# Replacements in a nanobody against a DUF2171 domain-containing protein

The target is a DUF2171 domain-containing protein from Gemmatimonadota.

Target sequence: MSHVFHPGHHALHGITVVLETHGAETFVGRFDSEDTEGVHMLDVGVHDGGAAVSKEEYIRRSAKFGIRADRKHLVVPKDAVARITPLGELGG

Starting nanobody, numbered sequentially like the target: QVQLVESGGGLVQPGGRLRLSCAASGFTFSRAFMQWYRQSPGTERELVAAILSSGTVIDYGDSVKGRFTISRDNAKTTVYLEMNSLKPEDTATYYCSAIQSFKEYWGRGTQVTVSS

Co-folded model of the target and the binder:
């Protein structure tokens, strides 16, 4: 019997996550909460589509070396969120 | 060479409005996460607004929410800040910022002074 683990967002509280948007941006930081304004993250590093470093490399370096926060707090509207994944599941 | 050049600042009376512009070059603007920050004398820089490459606004500073609007024009590689209902507390140097994975770029800033 296989289970597909789909943690609720409350289970992510305090967990460092990778938030992929539908656009060019990916955010790596601590999941705080979700409300009507969107997903609240803390101590967030930003990877955008204009960066010389690939998204995959950015995630890998974040998992290995930690996050250099570009923002103390960030709210991402729910409709902009494509996927939220714990960083530990993506790190090697 | 990344360049961010702010303009549109000036002296304005309380209750007035201004529109700031930030002309960007030297990077792929249409894919870039853009921000406005401000700094008053004797204070640390504070976030004013942030906007995704798609034009989705993701953040406003608490003190400006409802009064300021960030927008962008990717064809003109320009980000804007529309400032309404200006207060003396909004007096600051306003900076445009871009983040390029581990690097943060800043403009020189444009001065906004709200005084009677």
């Amino acid at each position: 019997m296989s289970h597909v683990f789909h943690p609720g967002h409350h289970a992510l509280h305090g967990i460092t996550v990778v938030l992929e948007t539908h656009g060019a941006e990916t955010f790596v930081g601590r999941f705080d909460s979700e409300d009507t304004e969107g997903v609240h993250m803390l101590d967030v590093g930003v990877h955008d589509g204009g960066a010389a470093v690939s998204k995959e490399e950015y995630i890998r370096r974040s998992a290995k070396f930690g996050i250099r926060a570009d923002r103390k707090h960030l709210v991402v509207p729910k409709d902009a969120v494509a996927r939220i994944t714990p960083l530990g599941e993506l790190g090697g | 060479q990344v360049q961010l050049v702010e303009s549109g600042g000036g002296l304005v009376q309380p209750g007035g409005r201004l529109r700031l512009s930030c002309a960007a070059s030297g990077f792929t603007f249409s894919r870039a996460f853009m921000q406005w920050y401000r700094q008053s004398p004797g204070t640390e820089r504070e976030l004013v607004a942030a906007i995704l490459s798609s034009g989705t606004v993701i953040d406003y500073g608490d003190s400006v929410k409802g009064r300021f609007t960030i927008s962008r024009d990717n064809a003109k590689t320009t980000v804007y800040l529309e400032m309404n209902s200006l207060k003396p507390e909004d007096t600051a140097t306003y900076y445009c910022s871009a983040i390029q994975s581990f690097k943060e770029y800043w403009g020189r800033g444009t001065q906004v002074t709200v005084s009677s």

Every structure and binding outcome described here comes from computation rather than measurement.

## R31->K

The starting design is the first reference. Its R31, in CDR1, lies against target A24 and G49 and hydrogen-bonds to the G49 backbone.

In silico, R31->K should raise affinity for the target. Lysine keeps the packing and the backbone-to-backbone bond with G49 but leaves A24. These contacts do not explain the gain. The candidate becomes the reference.

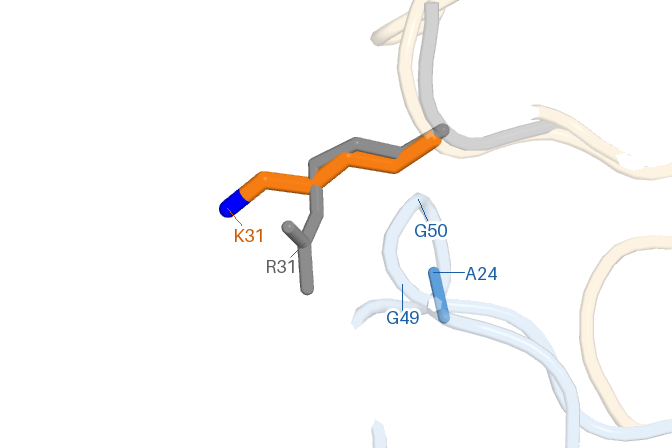
R31->K beside target A24, G49 and G50, with the old side chain gray, the new one orange and target residues blue. Dashes in these pictures mark polar contacts in a single prediction; the description keeps to bonds found in a majority of the models.

## I58->T

Binder I58, in CDR2, rests against target P77.

I58->T gives a much better predicted binder. Threonine touches both L74 and P77 of the target. Binder T56 now reaches P77, D59 bonds to the target V75 backbone and K31 regains A24, although binder F33 loses its backbone bond to target D48. The smaller side chain may let CDR2 settle closer. This replacement is carried forward.

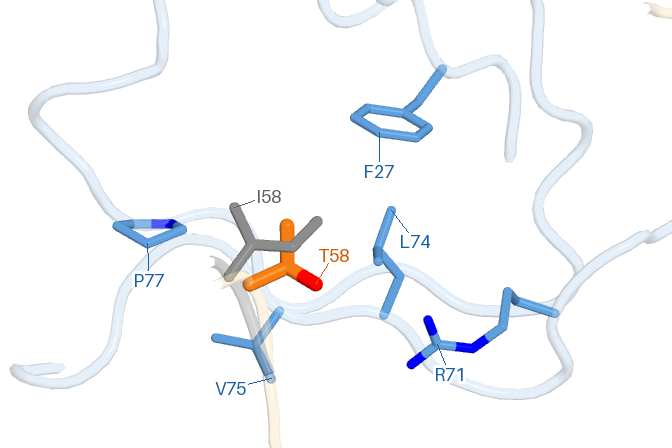
I58->T with target F27, R71, L74, V75 and P77.

## A32->R

Binder A32, in CDR1, only grazes target E25 and D48.

Per the model, A32->R probably lowers affinity for the target. The nanobody docks differently, with the arginine against target G91. Despite the acidic residues at the original site, there may be too little room for so long a side chain. The reference stands.

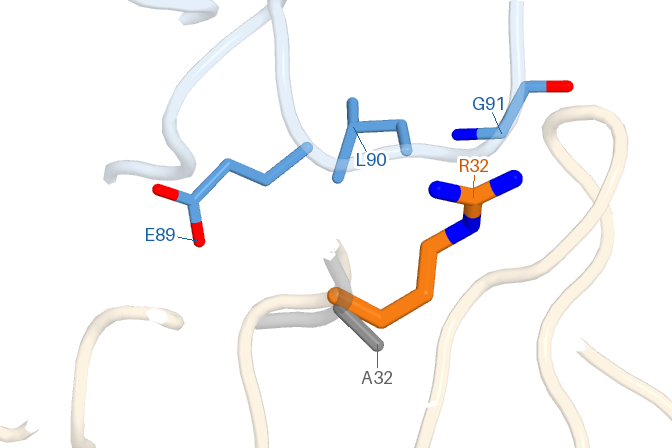
A32->R near target E89, L90 and G91, with the old binder laid onto the new pose.

## T56->I, K103->R and E104->D

Consider T56->I in CDR2 with K103->R and E104->D in CDR3. Binder T56 touches target P77, K103 brushes target R68, and E104 sits near the like charge of target D70.

Relative to the reference, predicted affinity is raised. Isoleucine covers P77 and reaches target A80, while R103 and D104 behave much like their predecessors. Binder F33 recovers its bond to target D48, and binder Q100 trades its own D48 bond for contact with target G50. Added nonpolar contact at position 56 is a plausible cause, but no replacement is isolated. All three enter the reference.

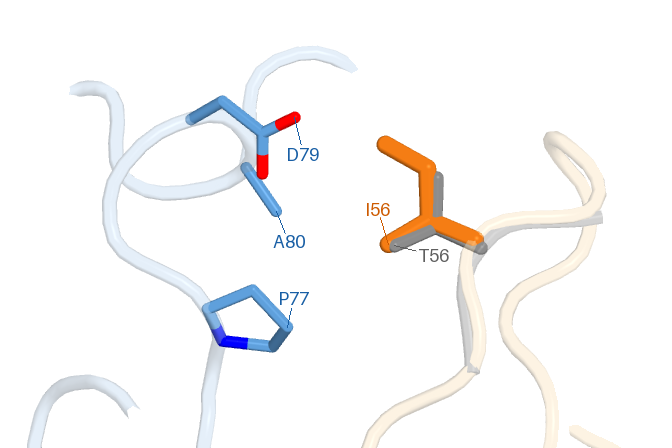
T56->I with target P77, D79 and A80.

## F33->L, I56->Y and I99->Y

Binder F33, in CDR1, lies across target strand residues E25, F27 and V46. Binder I56 covers target P77 and A80, and I99, in CDR3, meets target V46 and D70.

Modelled in complex with the target, this variant is seemingly a much weaker binder. L33 only skims target E25 and R71, Y56 moves toward target D79, and Y99 adds hydrogen bonds to D70 and the V46 backbone. Binder K31 loses its backbone bond, L47 leaves target R71 and T58 leaves P77. New hydrogen bonds apparently cannot offset the lost contacts, though the blame cannot be divided. The reference is kept.

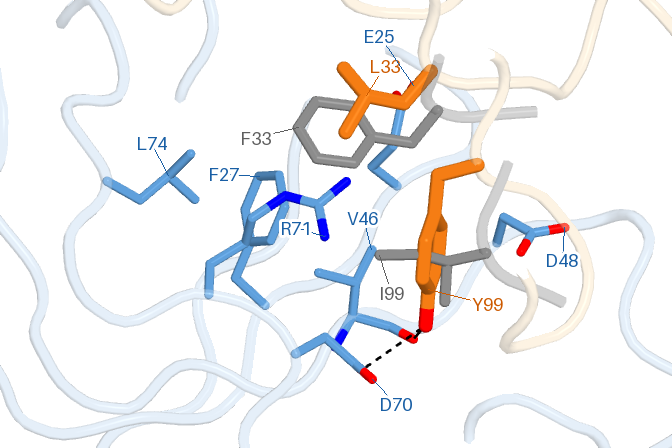
I99->Y and F33->L among target E25, F27, V46, D48, D70, R71 and L74.

## S101->G

Binder S101, in CDR3, hydrogen-bonds to the backbone of target loop residues A52 and V53.

In silico, S101->G should sharply lower affinity for the target. No reliable binding arrangement emerges. Glycine removes the hydroxyl and adds flexibility, either of which could loosen CDR3 from this loop. Serine stays.

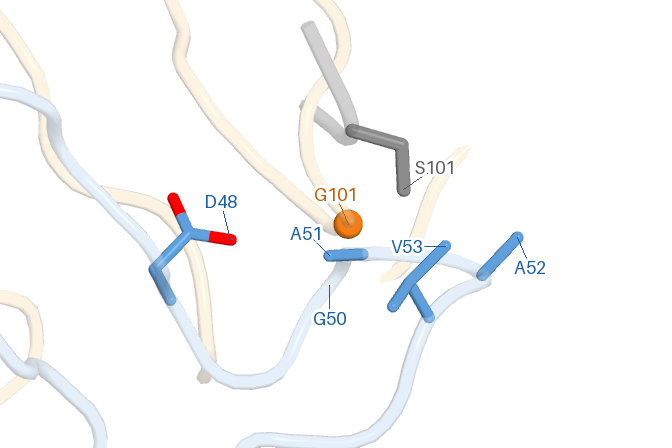
S101->G laid onto the reference pose, near target D48, G50, A51, A52 and V53.

## K31->L

Binder K31 contacts target A24 and G49, with a backbone-to-backbone bond to the latter.

K31->L makes a much worse binder in the prediction. Leucine still touches G49, but the pose shifts and the bond disappears. Binder F33 slides from target V46 and D48 toward L74, and Q100 leaves target G50. Lysine and arginine both preserve the bond, so a flexible, positive side chain may suit this site near the target's acidic E25 and D48. Lysine is retained.

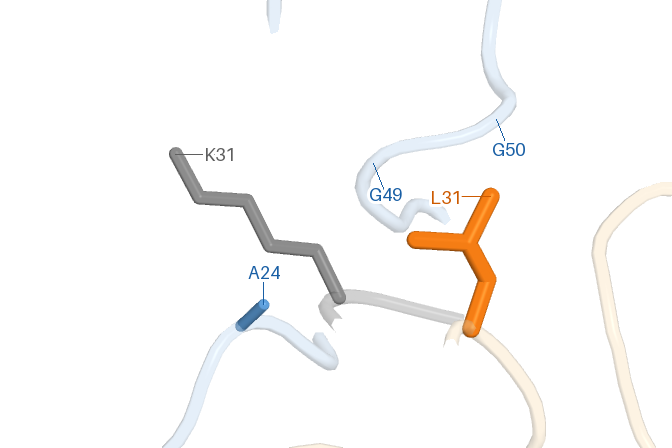
K31->L beside target A24, G49 and G50.

## F33->Y

The ring of binder F33 sits on target E25, F27 and V46, and its backbone bonds to target D48.

Per the model, F33->Y probably lowers affinity a great deal. The complex cannot be placed with confidence. Tyrosine adds only a hydroxyl, which suggests a snug site with no room or partner for that group. The candidate is set aside.

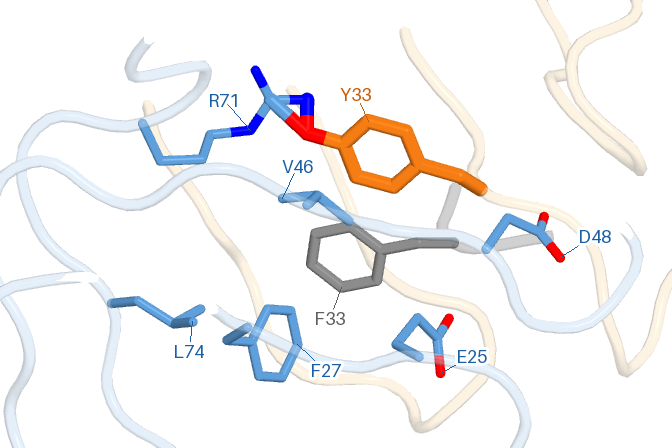
F33->Y among target E25, F27, V46, D48, R71 and L74.

## L52->Y

Consider L52->Y in CDR2, where the binder's leucine leans on target E25 and F27.

Relative to the reference, expected affinity is greatly lowered, and the docking becomes uncertain. A rigid aromatic ring is probably too large for the space that leucine fills against this strand. The reference is unchanged.

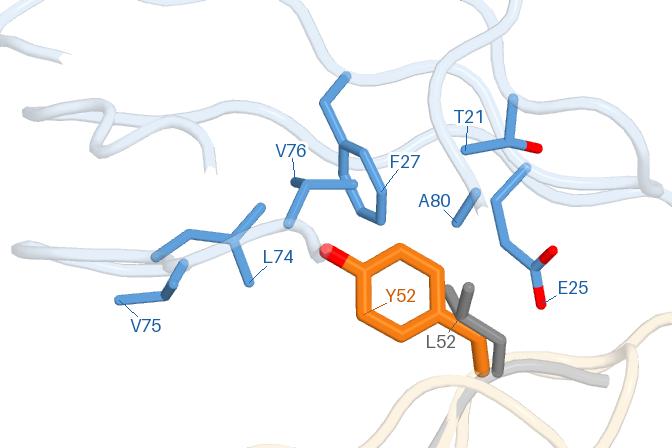
L52->Y laid onto the reference pose, near target T21, E25, F27, L74, V75, V76 and A80.

## F33->Y, I99->T and S101->N

Binder F33 covers target E25, F27 and V46, I99 contacts target V46 and D70, and S101 bonds to the target backbone at A52 and V53.

The modelled variant is seemingly a far weaker binder, with no dependable pose. F33->Y has the same effect alone, so this candidate says little about threonine at 99 or asparagine at 101. None of the replacements is kept.

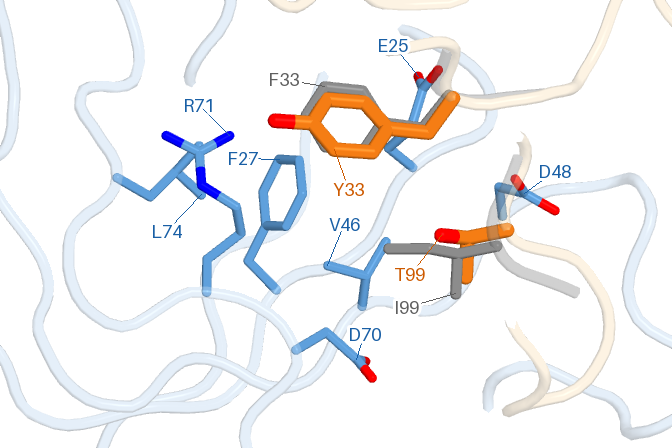
F33->Y and I99->T laid onto the reference pose, near target E25, F27, V46, D48, D70, R71 and L74.

## R103->Y

Binder R103 makes only glancing contact with target R68.

In silico, R103->Y should not appreciably alter affinity for the target. Tyrosine is just as loosely associated with R68. The position probably lies at the rim of the interface, where charge and shape matter little. The reference keeps arginine.

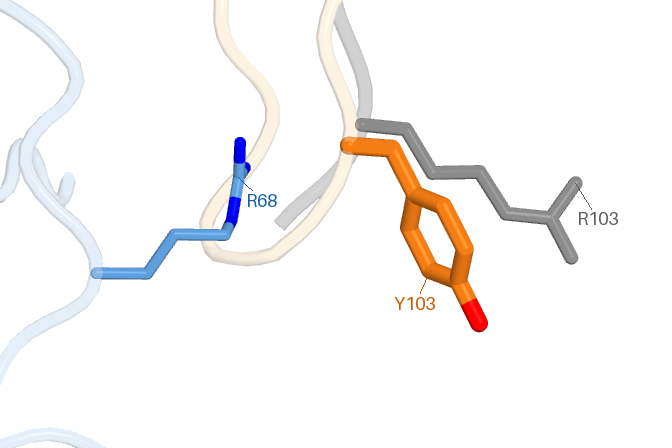
R103->Y beside target R68.

## Q35->N, L52->Y and D59->I

Binder Q35 hydrogen-bonds to target R71, and L52 touches target E25 and F27. Binder D59 forms a salt bridge with R71, and both touches target V75 and bonds to its backbone.

Together, these replacements give a much worse predicted binder. The nanobody adopts another pose, with Y52 on target P86 and E89, I59 on target A11 and I15, and N35 lacking a consistent partner. Losing the salt bridge may contribute, but L52->Y is already damaging by itself. The reference holds.

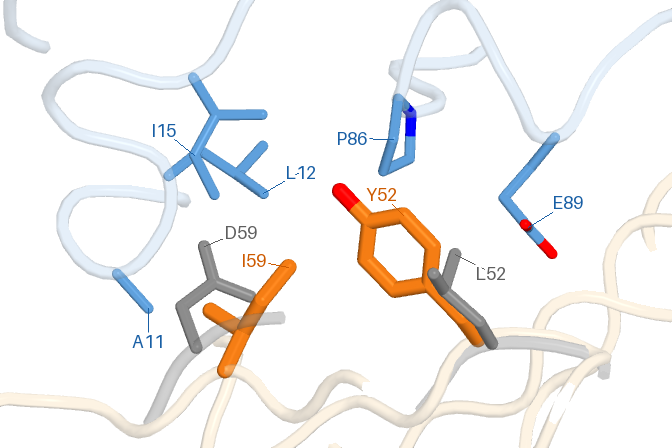
D59->I and L52->Y near target A11, L12, I15, P86 and E89, with the old binder laid onto the new pose.

## L52->W

Binder L52 offers a branched, nonpolar side chain to target E25 and F27.

Per the model, L52->W probably lowers affinity steeply. No trustworthy complex results. Since tryptophan and tyrosine fare alike, excess bulk is a likelier cause than the tyrosine hydroxyl. Leucine remains.

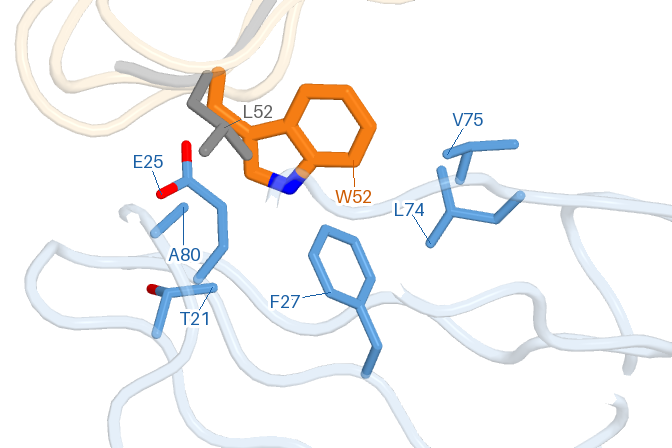
L52->W laid onto the reference pose, near target T21, E25, F27, L74, V75 and A80.

## S53->L

Consider S53->L in CDR2. The binder's serine hydrogen-bonds to target E25 through both its backbone and its side chain.

Relative to the reference, computed affinity is much lower, and the binding mode is unresolved. Leucine cannot replace the hydroxyl's bond and probably crowds the glutamate. Serine is kept.

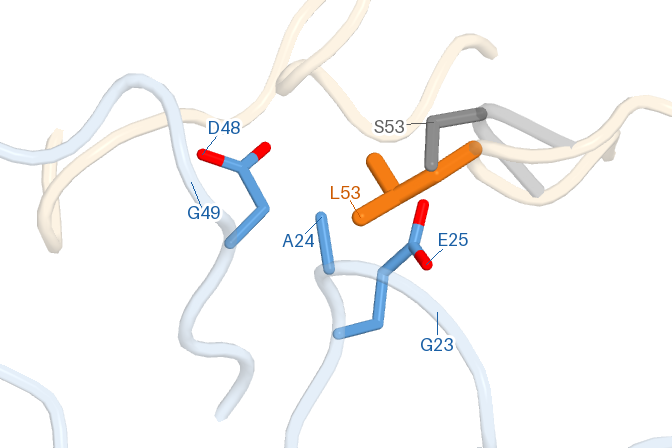
S53->L laid onto the reference pose, near target G23, A24, E25, D48 and G49.

## A50->M, S53->D and F102->Y

Binder A50 lightly touches target R71, and S53 bonds to target E25. Binder F102, in CDR3, rests on target helix residues Y58 and R61, and its backbone bonds to target R68.

Modelled with the target, this variant is seemingly much weaker and has no well-defined placement. Aspartate could repel E25, while methionine and tyrosine add bulk, but these effects cannot be separated. The reference is retained.

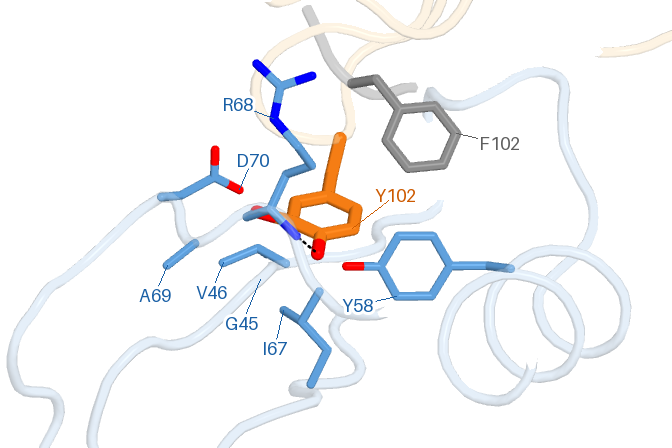
F102->Y among target G45, V46, Y58, I67, R68, A69 and D70.

## Q35->N, I99->L and S101->D

Binder Q35 bonds to target R71, I99 touches target V46 and D70, and S101 bonds to the target backbone at A52 and V53.

In silico, this combination should lower affinity for the target. All three new residues keep those contacts, and D101 also lies against target A51 and A52. However, binder T58 leaves target L74, and D59 no longer nestles against target V75. Small changes in shape may unseat CDR2, though no single replacement can be blamed. The candidate is not adopted.

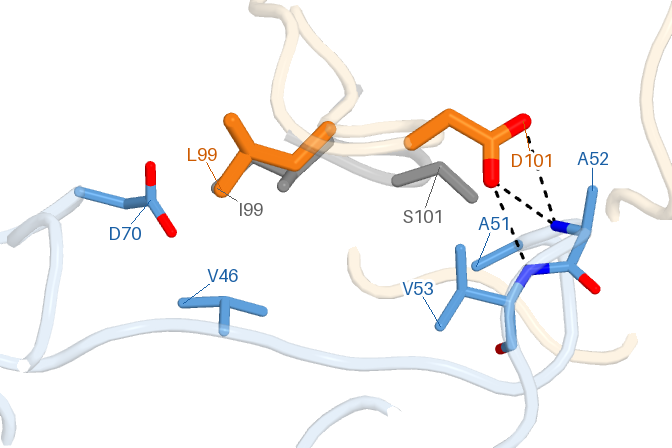
S101->D and I99->L with target V46, A51, A52, V53 and D70.

## Q35->A

The amide of binder Q35 hydrogen-bonds to target R71.

Q35->A yields a much worse predicted binder. Alanine makes no lasting target contact. Binder D59 loses its packing with target V75, while F33 gains target L74 and S101 bonds to the target V46 backbone. The amide probably helps anchor R71, consistent with the milder loss in the preceding candidate, where asparagine keeps that bond. Glutamine stays.

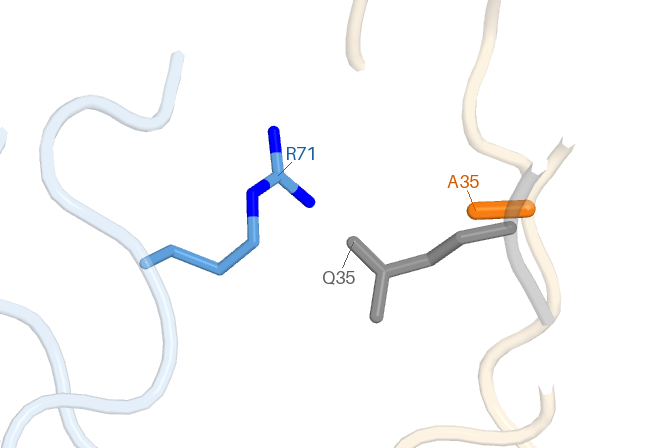
Q35->A beside target R71.

## What this target wants from a binder

The best design carries R31->K, T56->I, I58->T, K103->R and E104->D. It is predicted to bind far better than the start, with a confidently modelled interface.

Final sequence: QVQLVESGGGLVQPGGRLRLSCAASGFTFSKAFMQWYRQSPGTERELVAAILSSGIVTDYGDSVKGRFTISRDNAKTTVYLEMNSLKPEDTATYYCSAIQSFRDYWGRGTQVTVSS

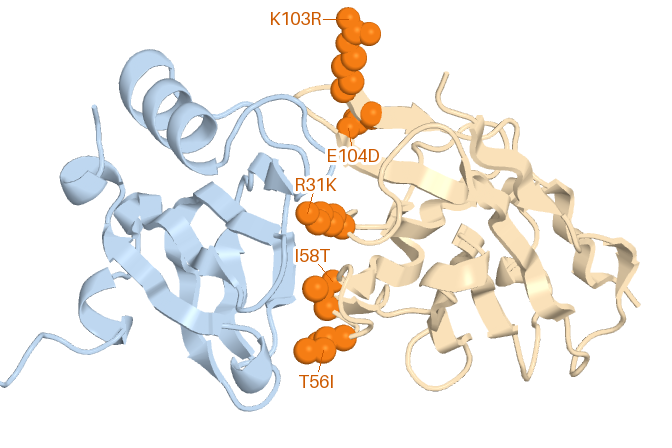
The final complex, with the target pale blue, the binder pale orange and side chains that differ from the start as orange spheres.

The predictions favor a close fit against the target's strands: phenylalanine at binder position 33 over target E25, F27 and V46, leucine at 52 beside it, and a small hydrogen-bonding serine at 53 for E25. They favor lysine at binder 31 by target G49, and compact threonine at 58 against target L74 and P77. Nonpolar isoleucine at binder 56 appears to suit target P77 and A80, although it is never tested alone.

Target R71 is best served in these models by an amide at binder 35, with glutamine retained, alongside the salt bridge from binder D59. In CDR3, serine at 101 holds the backbone of target A52 and V53. Binder I99 and F102 supply nonpolar contact, but their individual importance is untested, and position 103 appears tolerant.

The predictions disfavor extra bulk at binder positions 32, 33 and 52, leucine at 31 or 53, and stripping the polar side chain from 35 or 101.